The target is a UPAR/Ly6 domain-containing protein from the sea squirt Ciona intestinalis, possibly just one domain of it. Its site spans helix, strand and loop, mixing acidic, basic and hydrophobic side chains.

Target sequence: MYLNYFVRPPRRGLRCLVCYKARSHEECEATGTIKRCLRNEQQCATDIRTLNWGRKEITKYCKQEAACLNERKQNPVDCRNNGPNKLCRCCCGSDLCNMDATLCTGSI

The binder is a 114-residue nanobody, starting from: QVQLVESGGGLVQAEGSLRLSCLVSGDISGVYVLGWYRQAPGKQREFVARILSSGSTRYADSVRGRFTISKDNSKKTLYLQMGSLQPEDTAVYYCRLRTENEYWGQGTQVTVSS

A model of the two together, with the target as the first chain:
């Protein structure tokens, strides 16, 4: 059994990474802040917009679960592998879960 | 109050290896990110590697495959194993802990001679 004293305490007020229009996940992590979300924000979000020439804009933030569920219905159309202006919107429900770049594959 | 103390820096020849340690003391509650940054003279501090409390790791492209970040929860110690060192790895290396706050160590000098 791990003695896991670096492990997070109970999830009161989910924590998420917050950044706006970063060019990479590395930039978002470097320049962003860790925010304790409001009570009605039960998800961490990552929005990845692909621009001209494959350039990315990455925004991460706290989000309401209802918005995440609605956006999941939109991903099959908005997060398609063709052309500029692709938008992938992903949510996760555990502490700091949006720190990891691998989450935005289209599922909640 | 949280304190971070780096050790393990020094002078090493190119292609050599070093292991940096960062001892974390104080009361750490919550989810955290532990990482290593470095700053060469005249340059901005740059990201090297970080490990989440879950164990998930991420590396800068310039060190991927040569450096390994790890932690020992029982010893409250973060490590950076540096292999295949090159002169451009010369820098002051800093340990960083992020929670809702940000904590930095005072740094340890790594010098790689050609």
């Amino acid at each position: 059994m791990y003695l896991n004293y670096f492990v997070r305490p109970p999830r009161r007020g989910l924590r998420c990474l917050v950044c706006y229009k970063a060019r990479s996940h590395e930039e978002c992590e470097a320049t962003g802040t860790i925010k304790r979300c409001l009570r009605n924000e039960q998800q961490c979000a990552t929005d990845i917009r692909t621009l001209n020439w494959g350039r990315k804009e990455i925004t991460k933030y706290c989000k309401q679960e209802a918005a995440c569920l609605n956006e999941r219905k939109q991903n099959p159309v908005d997060c398609r592998n063709n052309g500029p202006n692709k938008l992938c919107r992903c949510c996760c429900g555990s502490d700091l879960c949006n720190m990891d770049a691998t989450l935005c594959t289209g599922s909640i | 109050q949280v304190q971070l103390v780096e050790s393990g820096g020094g002078l090493v020849q190119a292609e050599g290896s070093l292991r940096l340690s960062c001892l974390v003391s104080g009361d750490i509650s919550g989810v955290y990110v532990l990482g290593w940054y470095r700053q060469a003279p005249g340059k901005q501090r740059e990201f090297v590697a970080r490990i989440l409390s879950s164990g998930s790791t991420r590396y800068a492209d310039s060190v991927r495959g040569r450096f390994t970040i790890s932690k020992d929860n029982s010893k409250k110690t973060l490590y950076l194993q540096m292999g295949s060192l090159q002169p451009e790895d010369t820098a002051v290396y800093y340990c960083r802990l992020r929670t809702e706050n940000e904590y930095w160590g005072q740094g340890t000098q790594v010098t790689v001679s050609s």

All structures and outcomes here are a model's predictions, plausible but untested by experiment. Numbering is sequential along each chain. Mutations always belong to the binder, whose binding loops are CDR1, CDR2 and CDR3.

What happens when CDR1 receives p.Ile28Ser, p.Gly30Glu and p.Tyr32His? The starting design has no reliable placement on the target, so the old residues have no contacts to describe. Together, the mutations are predicted to strengthen binding greatly, and all are carried forward. A defined complex appears, yet Ser28 and Glu30 make no lasting contact and His32 only grazes target Leu96, so their contacts do not explain the gain.

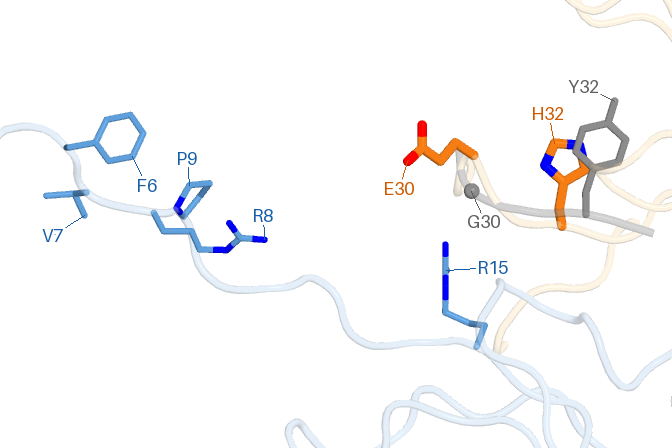
The mutations p.Gly30Glu and p.Tyr32His, with old side chains in gray, new ones in orange, and target residues including Phe6, Arg8 and Arg15 in blue. Each close-up shows one of several predicted models, with close polar atoms joined by dashes; the text goes by what most predictions agree on, which may be fewer bonds.

How does this design respond to p.Val31Ile, p.Arg58Leu and p.Glu100Leu? Val31 in CDR1 rests against target Arg15, Asp95 and Leu96. Arg58 in CDR2 touches target Glu26 and forms a salt bridge, a pairing of opposite charges, with target Glu29. Glu100 in CDR3 bridges to target Arg15 and Arg36. The variant is expected to be a far weaker binder. It has no dependable placement, perhaps because two charged side chains are gone.

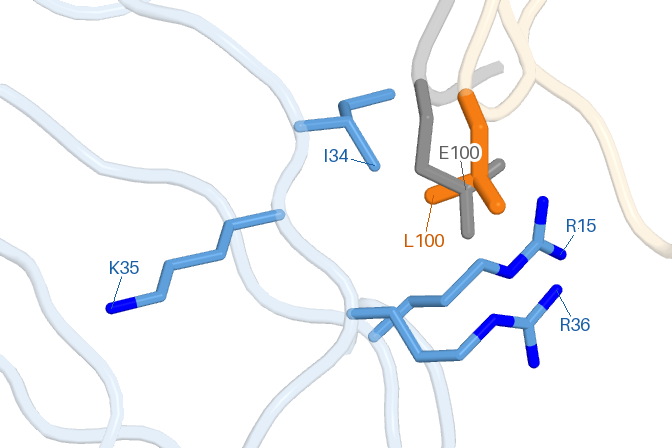
The mutation p.Glu100Leu beside target Arg15, Ile34 and Arg36.

What about a pair of tyrosines, p.Ser29Tyr and p.Glu100Tyr? Ser29 in CDR1 hydrogen-bonds to target Arg15, while Glu100 pairs with target Arg15 and Arg36. This step is predicted to weaken binding. Tyr29 finds no steady partner, while Tyr100 hydrogen-bonds to target Arg15 and lies against it, Ile34 and Arg36. Those neutral contacts may not repay the lost salt bridges.

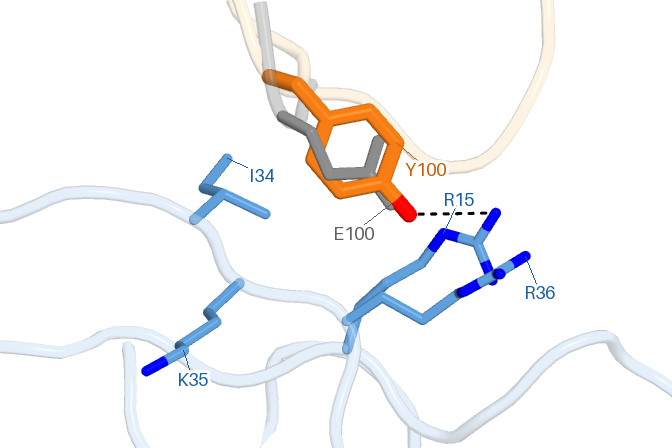
The mutation p.Glu100Tyr with target Arg15, Ile34 and Arg36.

What does asparagine do in p.Arg50Asn, p.Ser56Asn and p.Arg98Asn? In CDR2, Arg50 bridges target Glu29 and Asp100, and Ser56 hydrogen-bonds to that same aspartate. Arg98 in CDR3 hydrogen-bonds to the target backbone at Glu29 and Gly32. The combination is predicted to destabilize the complex severely. No reliable arrangement remains, plausibly because asparagine has neither the reach nor the charge of arginine.

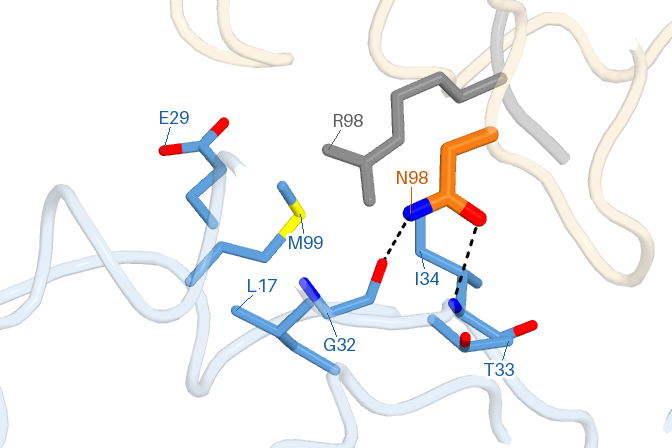
The mutation p.Arg98Asn near target Glu29, Gly32 and Ile34.

How do p.Arg50Tyr and p.Glu100Leu fare together? Arg50 pairs with the target's acidic Glu29 and Asp100, and binder Glu100 with its basic Arg15 and Arg36. A much weaker binder is expected. The nanobody cannot be placed with confidence, probably because neutral side chains replace salt bridges at both patches.

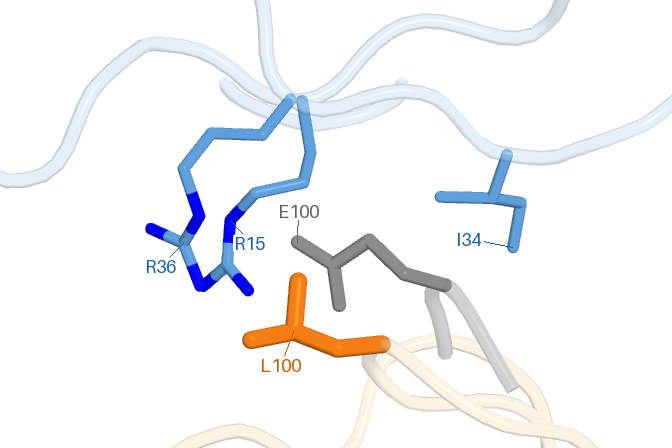
The mutation p.Glu100Leu, laid onto the earlier design's pose, with target Arg15, Ile34 and Arg36.

What follows from p.His32Leu and p.Arg58Lys? His32 brushes target Leu96, while Arg58 touches target Glu26 and pairs with target Glu29. Binding is predicted to weaken. Leu32 nestles against target Arg15, Ile34 and Leu96, and Lys58 pairs with both glutamates, but the binder shifts and its Val31 loses its contacts. The new packing may come at that neighbor's expense.

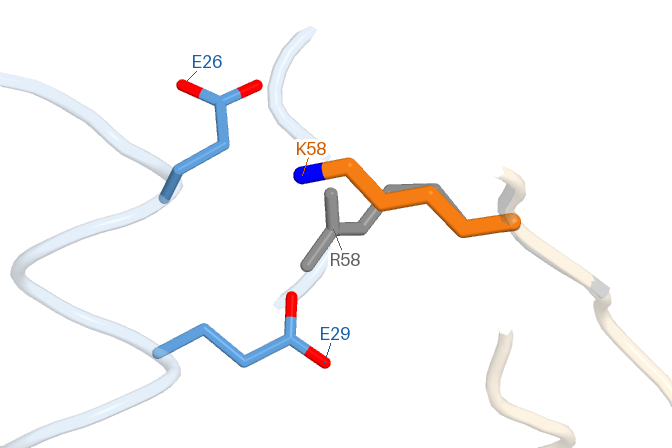
The mutation p.Arg58Lys with target Glu26 and Glu29, the old binder laid onto the new pose.

Where do p.Leu52Phe, p.Arg58Pro and p.Arg98Glu lead? Leu52 in CDR2 leans on target Met99, while Arg58 and Arg98 engage the side chain and backbone of target Glu29, respectively. The step is predicted to destabilize the complex greatly. No convincing placement emerges. Charge reversal near a target acid, proline's backbone constraint and phenylalanine's bulk could each contribute.

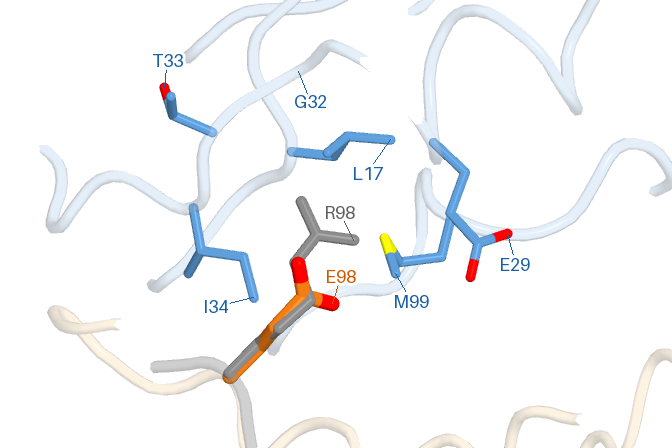
The mutation p.Arg98Glu, laid onto the earlier design's pose, near target Glu29, Gly32 and Ile34.

What does p.Ser29Asp do alone, at the serine that hydrogen-bonds to target Arg15? It is predicted to strengthen binding and joins the best design so far. Asp29 forms salt bridges with target Arg12 and Arg15, although binder Glu100 releases that Arg15 and binder Arg58 leaves target Glu26. A negative charge seems to suit this basic patch better than a neutral hydroxyl.

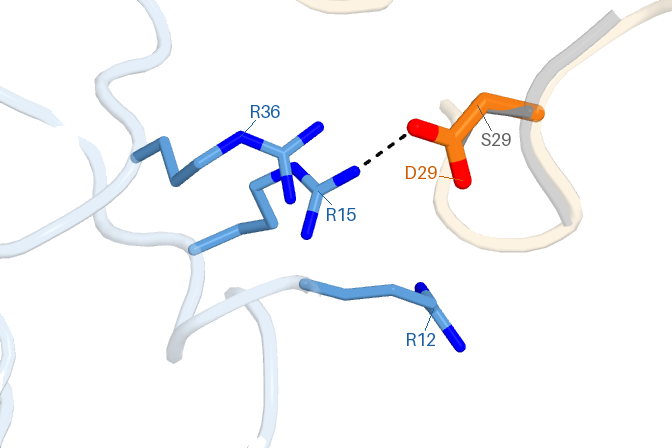
The mutation p.Ser29Asp with target Arg12, Arg15 and Arg36.

What comes of p.Val31Pro, p.His32Val and p.Arg50Lys? Val31 sits against target Arg15, Asp95 and Leu96, His32 skims that leucine, and Arg50 bridges target Glu29 and Asp100. The result is expected to be a far weaker binder. In a shifted pose, Val32 meets target Ile34, Leu96 and Met99, but Pro31 has no steady contact and Lys50 pairs only with target Glu29. Lysine may be unable to span two acids as arginine's broad tip does, though the lost Val31 packing could matter too.

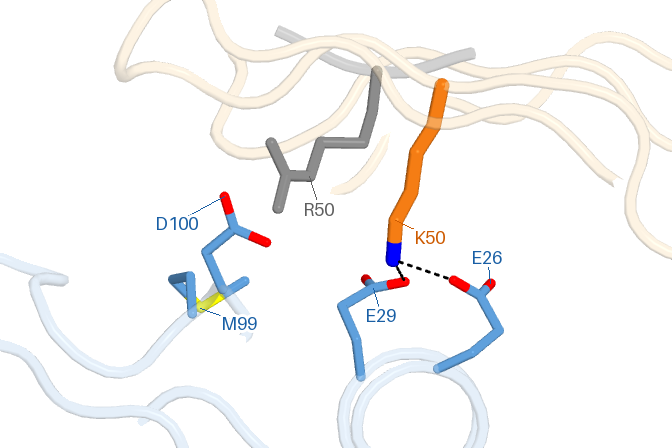
The mutation p.Arg50Lys near target Glu29, Met99 and Asp100.

How about p.Glu30Gly with p.Leu52Ile? Glu30 only grazes target Arg12, and Leu52 rests on target Met99. The pair is predicted to stabilize the complex, and both are carried forward. The pose adjusts, with Gly30 lightly touching target Tyr5 and Arg8, and Ile52 contacting both target Leu96 and Met99. Isoleucine's branching may fit this hydrophobic patch better, or the restored glycine may relax CDR1; the step cannot separate them.

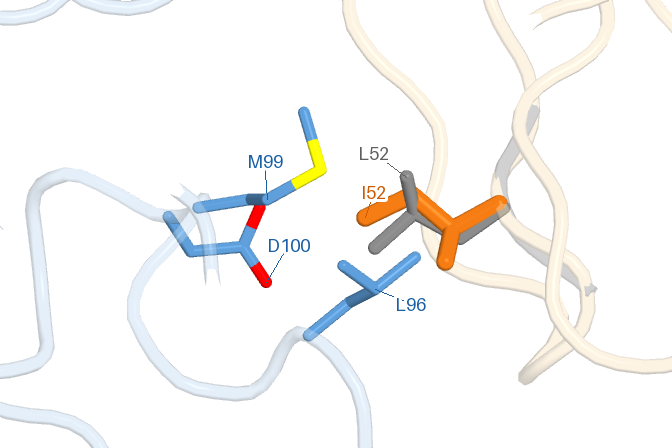
The mutation p.Leu52Ile with target Leu96, Met99 and Asp100, the old binder laid onto the new pose.

What if CDR3 takes p.Arg98Tyr and p.Glu100Asp? Arg98 holds the target backbone at Glu29 and Gly32, while Glu100 now lies against target Arg36. Binding is predicted to weaken sharply. Tyr98 contacts target Ile34 and bonds to its backbone, and the new aspartate pairs with target Arg36. However, the binder moves and its Arg50 loses the bridge to target Asp100, suggesting that the old residues helped position the wider interface.

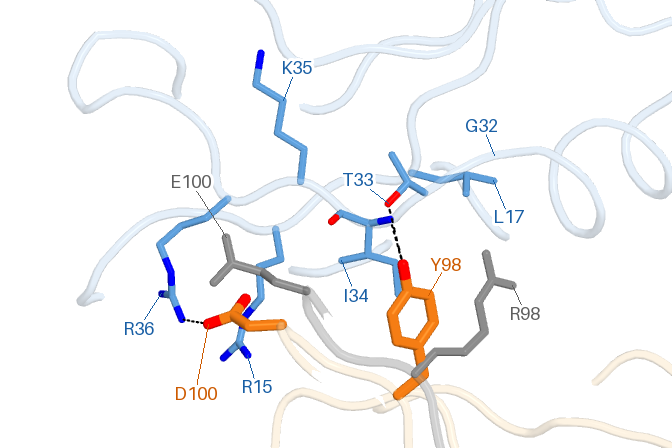
The mutations p.Arg98Tyr and p.Glu100Asp with target Gly32, Ile34 and Arg36.

What is the effect of p.Arg50Tyr by itself, replacing the bridge to target Glu29 and Asp100? It is predicted to destabilize the complex greatly. Tyr50 hydrogen-bonds to target Glu29 and packs against it and Met99, but the salt bridges vanish and binder Ser56 loses its bond to target Asp100. This isolates position 50, where positive charge appears more valuable than aromatic packing.

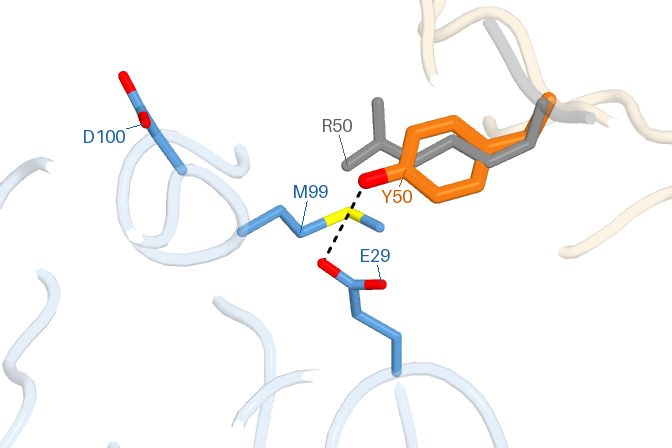
The mutation p.Arg50Tyr with target Glu29, Met99 and Asp100.

How does the interface take p.Val33Phe, at a CDR1 valine touching target Met99? The variant is expected to be a much weaker binder. Phe33 reaches target Glu29 as well as Met99, but the pose changes. Binder Asp29 loses its bridge to target Arg15, and binder Val31 leaves target Arg15 and Asp95. The larger ring probably levers CDR1 out of place.

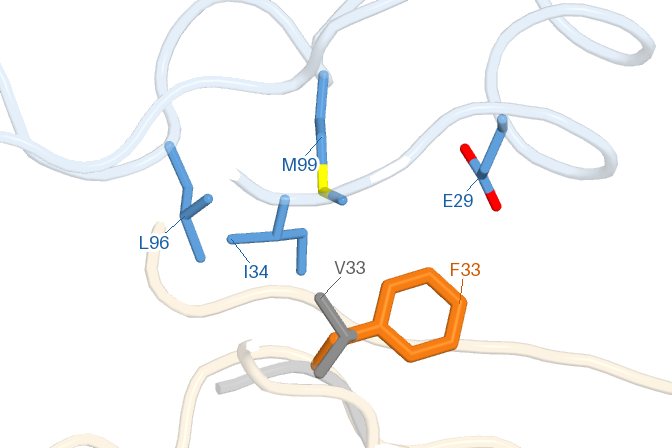
The mutation p.Val33Phe among target Glu29, Ile34, Leu96 and Met99.

What do p.Arg50Lys and p.Ser56Val do together? Both old residues engage target Asp100, and Arg50 also pairs with target Glu29. They are predicted to weaken binding severely. The model finds no trustworthy pose. Lysine keeps the charge but changes its geometry, and valine has no hydroxyl, so the hold on target Asp100 may fail from both sides.

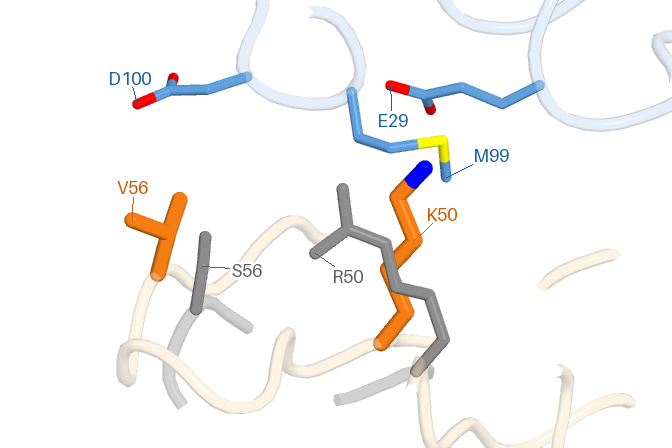
The mutations p.Arg50Lys and p.Ser56Val near target Glu29, Met99 and Asp100.

What happens with p.Ser53Asp, p.Ser56Tyr and p.Glu100Gln? Ser53 in CDR2 has no regular partner, Ser56 bonds to target Asp100, and Glu100 rests on target Arg36. The complex is predicted to be strongly destabilized. Asp53 remains unengaged, Tyr56 merely leans on target Asp100, and Gln100 skims target Arg15, Ile34 and Arg36. The binder shifts and its Arg50 also loses the bridge to target Asp100, so disrupted bonding there is a likely contributor.

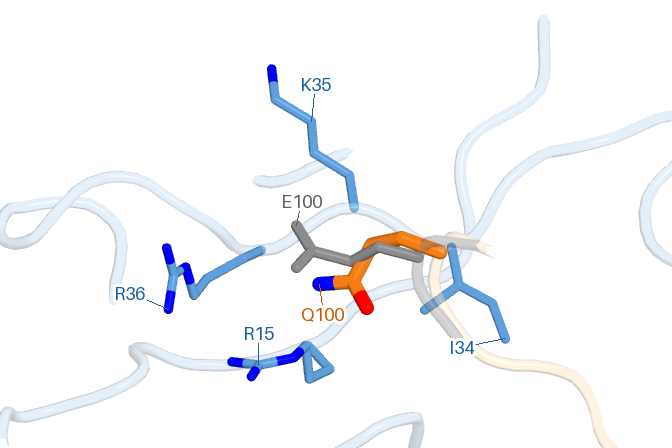
The mutation p.Glu100Gln with target Arg15, Ile34 and Arg36.

How do p.Asp29Ser and p.Arg98Leu play out? Asp29 pairs with target Arg15, and Arg98 bonds to the target backbone at Glu29 and Gly32. This step is predicted to weaken binding. Ser29 makes no lasting contact, and Leu98 settles on target Ile34. In the altered pose, binder Arg50 and Arg58 reach the backbone of target Met99, but Arg50 and Ser56 lose their bonds to target Asp100. The new contacts apparently compensate only partly.

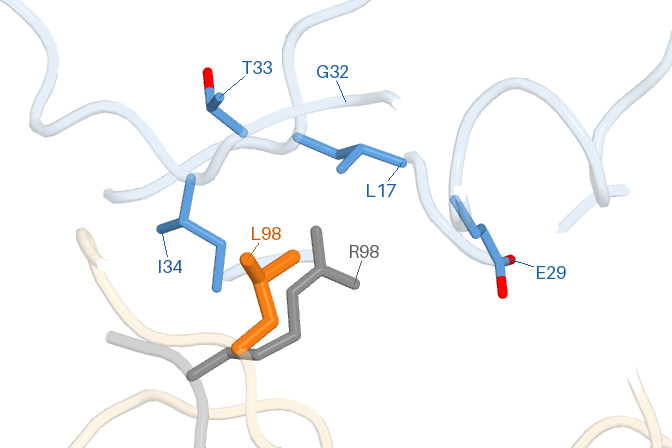
The mutation p.Arg98Leu near target Glu29, Gly32 and Ile34.

What does p.Ser54Tyr do at a CDR2 position with no steady target contact? Predicted binding is essentially unchanged, and the serine stays. Tyr54 lies against target Leu96 and hydrogen-bonds to its backbone and to target Asp100. These contacts do not explain the outcome, though the cost of immobilizing the side chain might offset them.

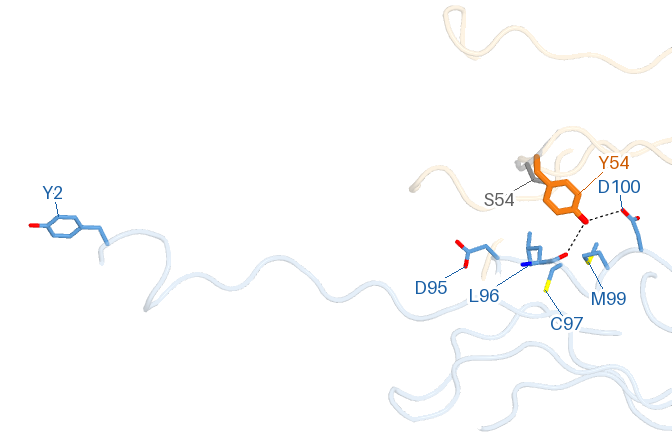
The mutation p.Ser54Tyr with target Leu96, Met99 and Asp100.

The best design overall carries p.Ile28Ser, p.Ser29Asp, p.Tyr32His and p.Leu52Ile, with position 30 back at glycine. Its interface is confidently modelled, and it is expected to be a far stronger binder than the start.

Final sequence: QVQLVESGGGLVQAEGSLRLSCLVSGDSDGVHVLGWYRQAPGKQREFVARIISSGSTRYADSVRGRFTISKDNSKKTLYLQMGSLQPEDTAVYYCRLRTENEYWGQGTQVTVSS

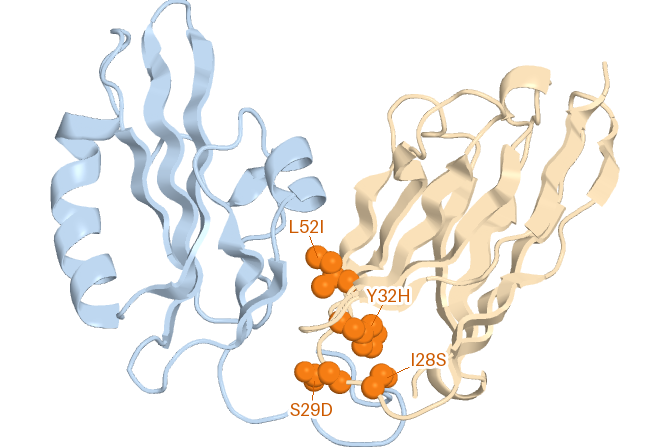
The whole final complex, with the target in pale blue, the binder in pale orange and side chains that differ from the start as orange spheres.

The predictions favor a binder that matches the target's charged patches and fits closely around its hydrophobic one. On the acidic side, they favor Arg50 bridging target Glu29 and Asp100, supported by the small hydroxyl of Ser56 and by Arg58, with Arg98 reaching the target backbone. On the basic side, they favor acids: Asp27 for target Arg8, Asp29 for target Arg15 and Glu100 against target Arg36. Modest, branched side chains at Val31, Val33 and Ile52 cover target Leu96 and Met99, while binder His32 and Leu34 meet target Phe6.

The clearest things to avoid, judging from single mutations, are tyrosine at binder position 50 and phenylalanine at 33. Replacing binder Val31, Ser56, Arg58, Arg98 or Glu100 is also disfavored, though only combined mutations show it. Overall, the predictions favor preserving this network over adding contacts that pull it out of alignment.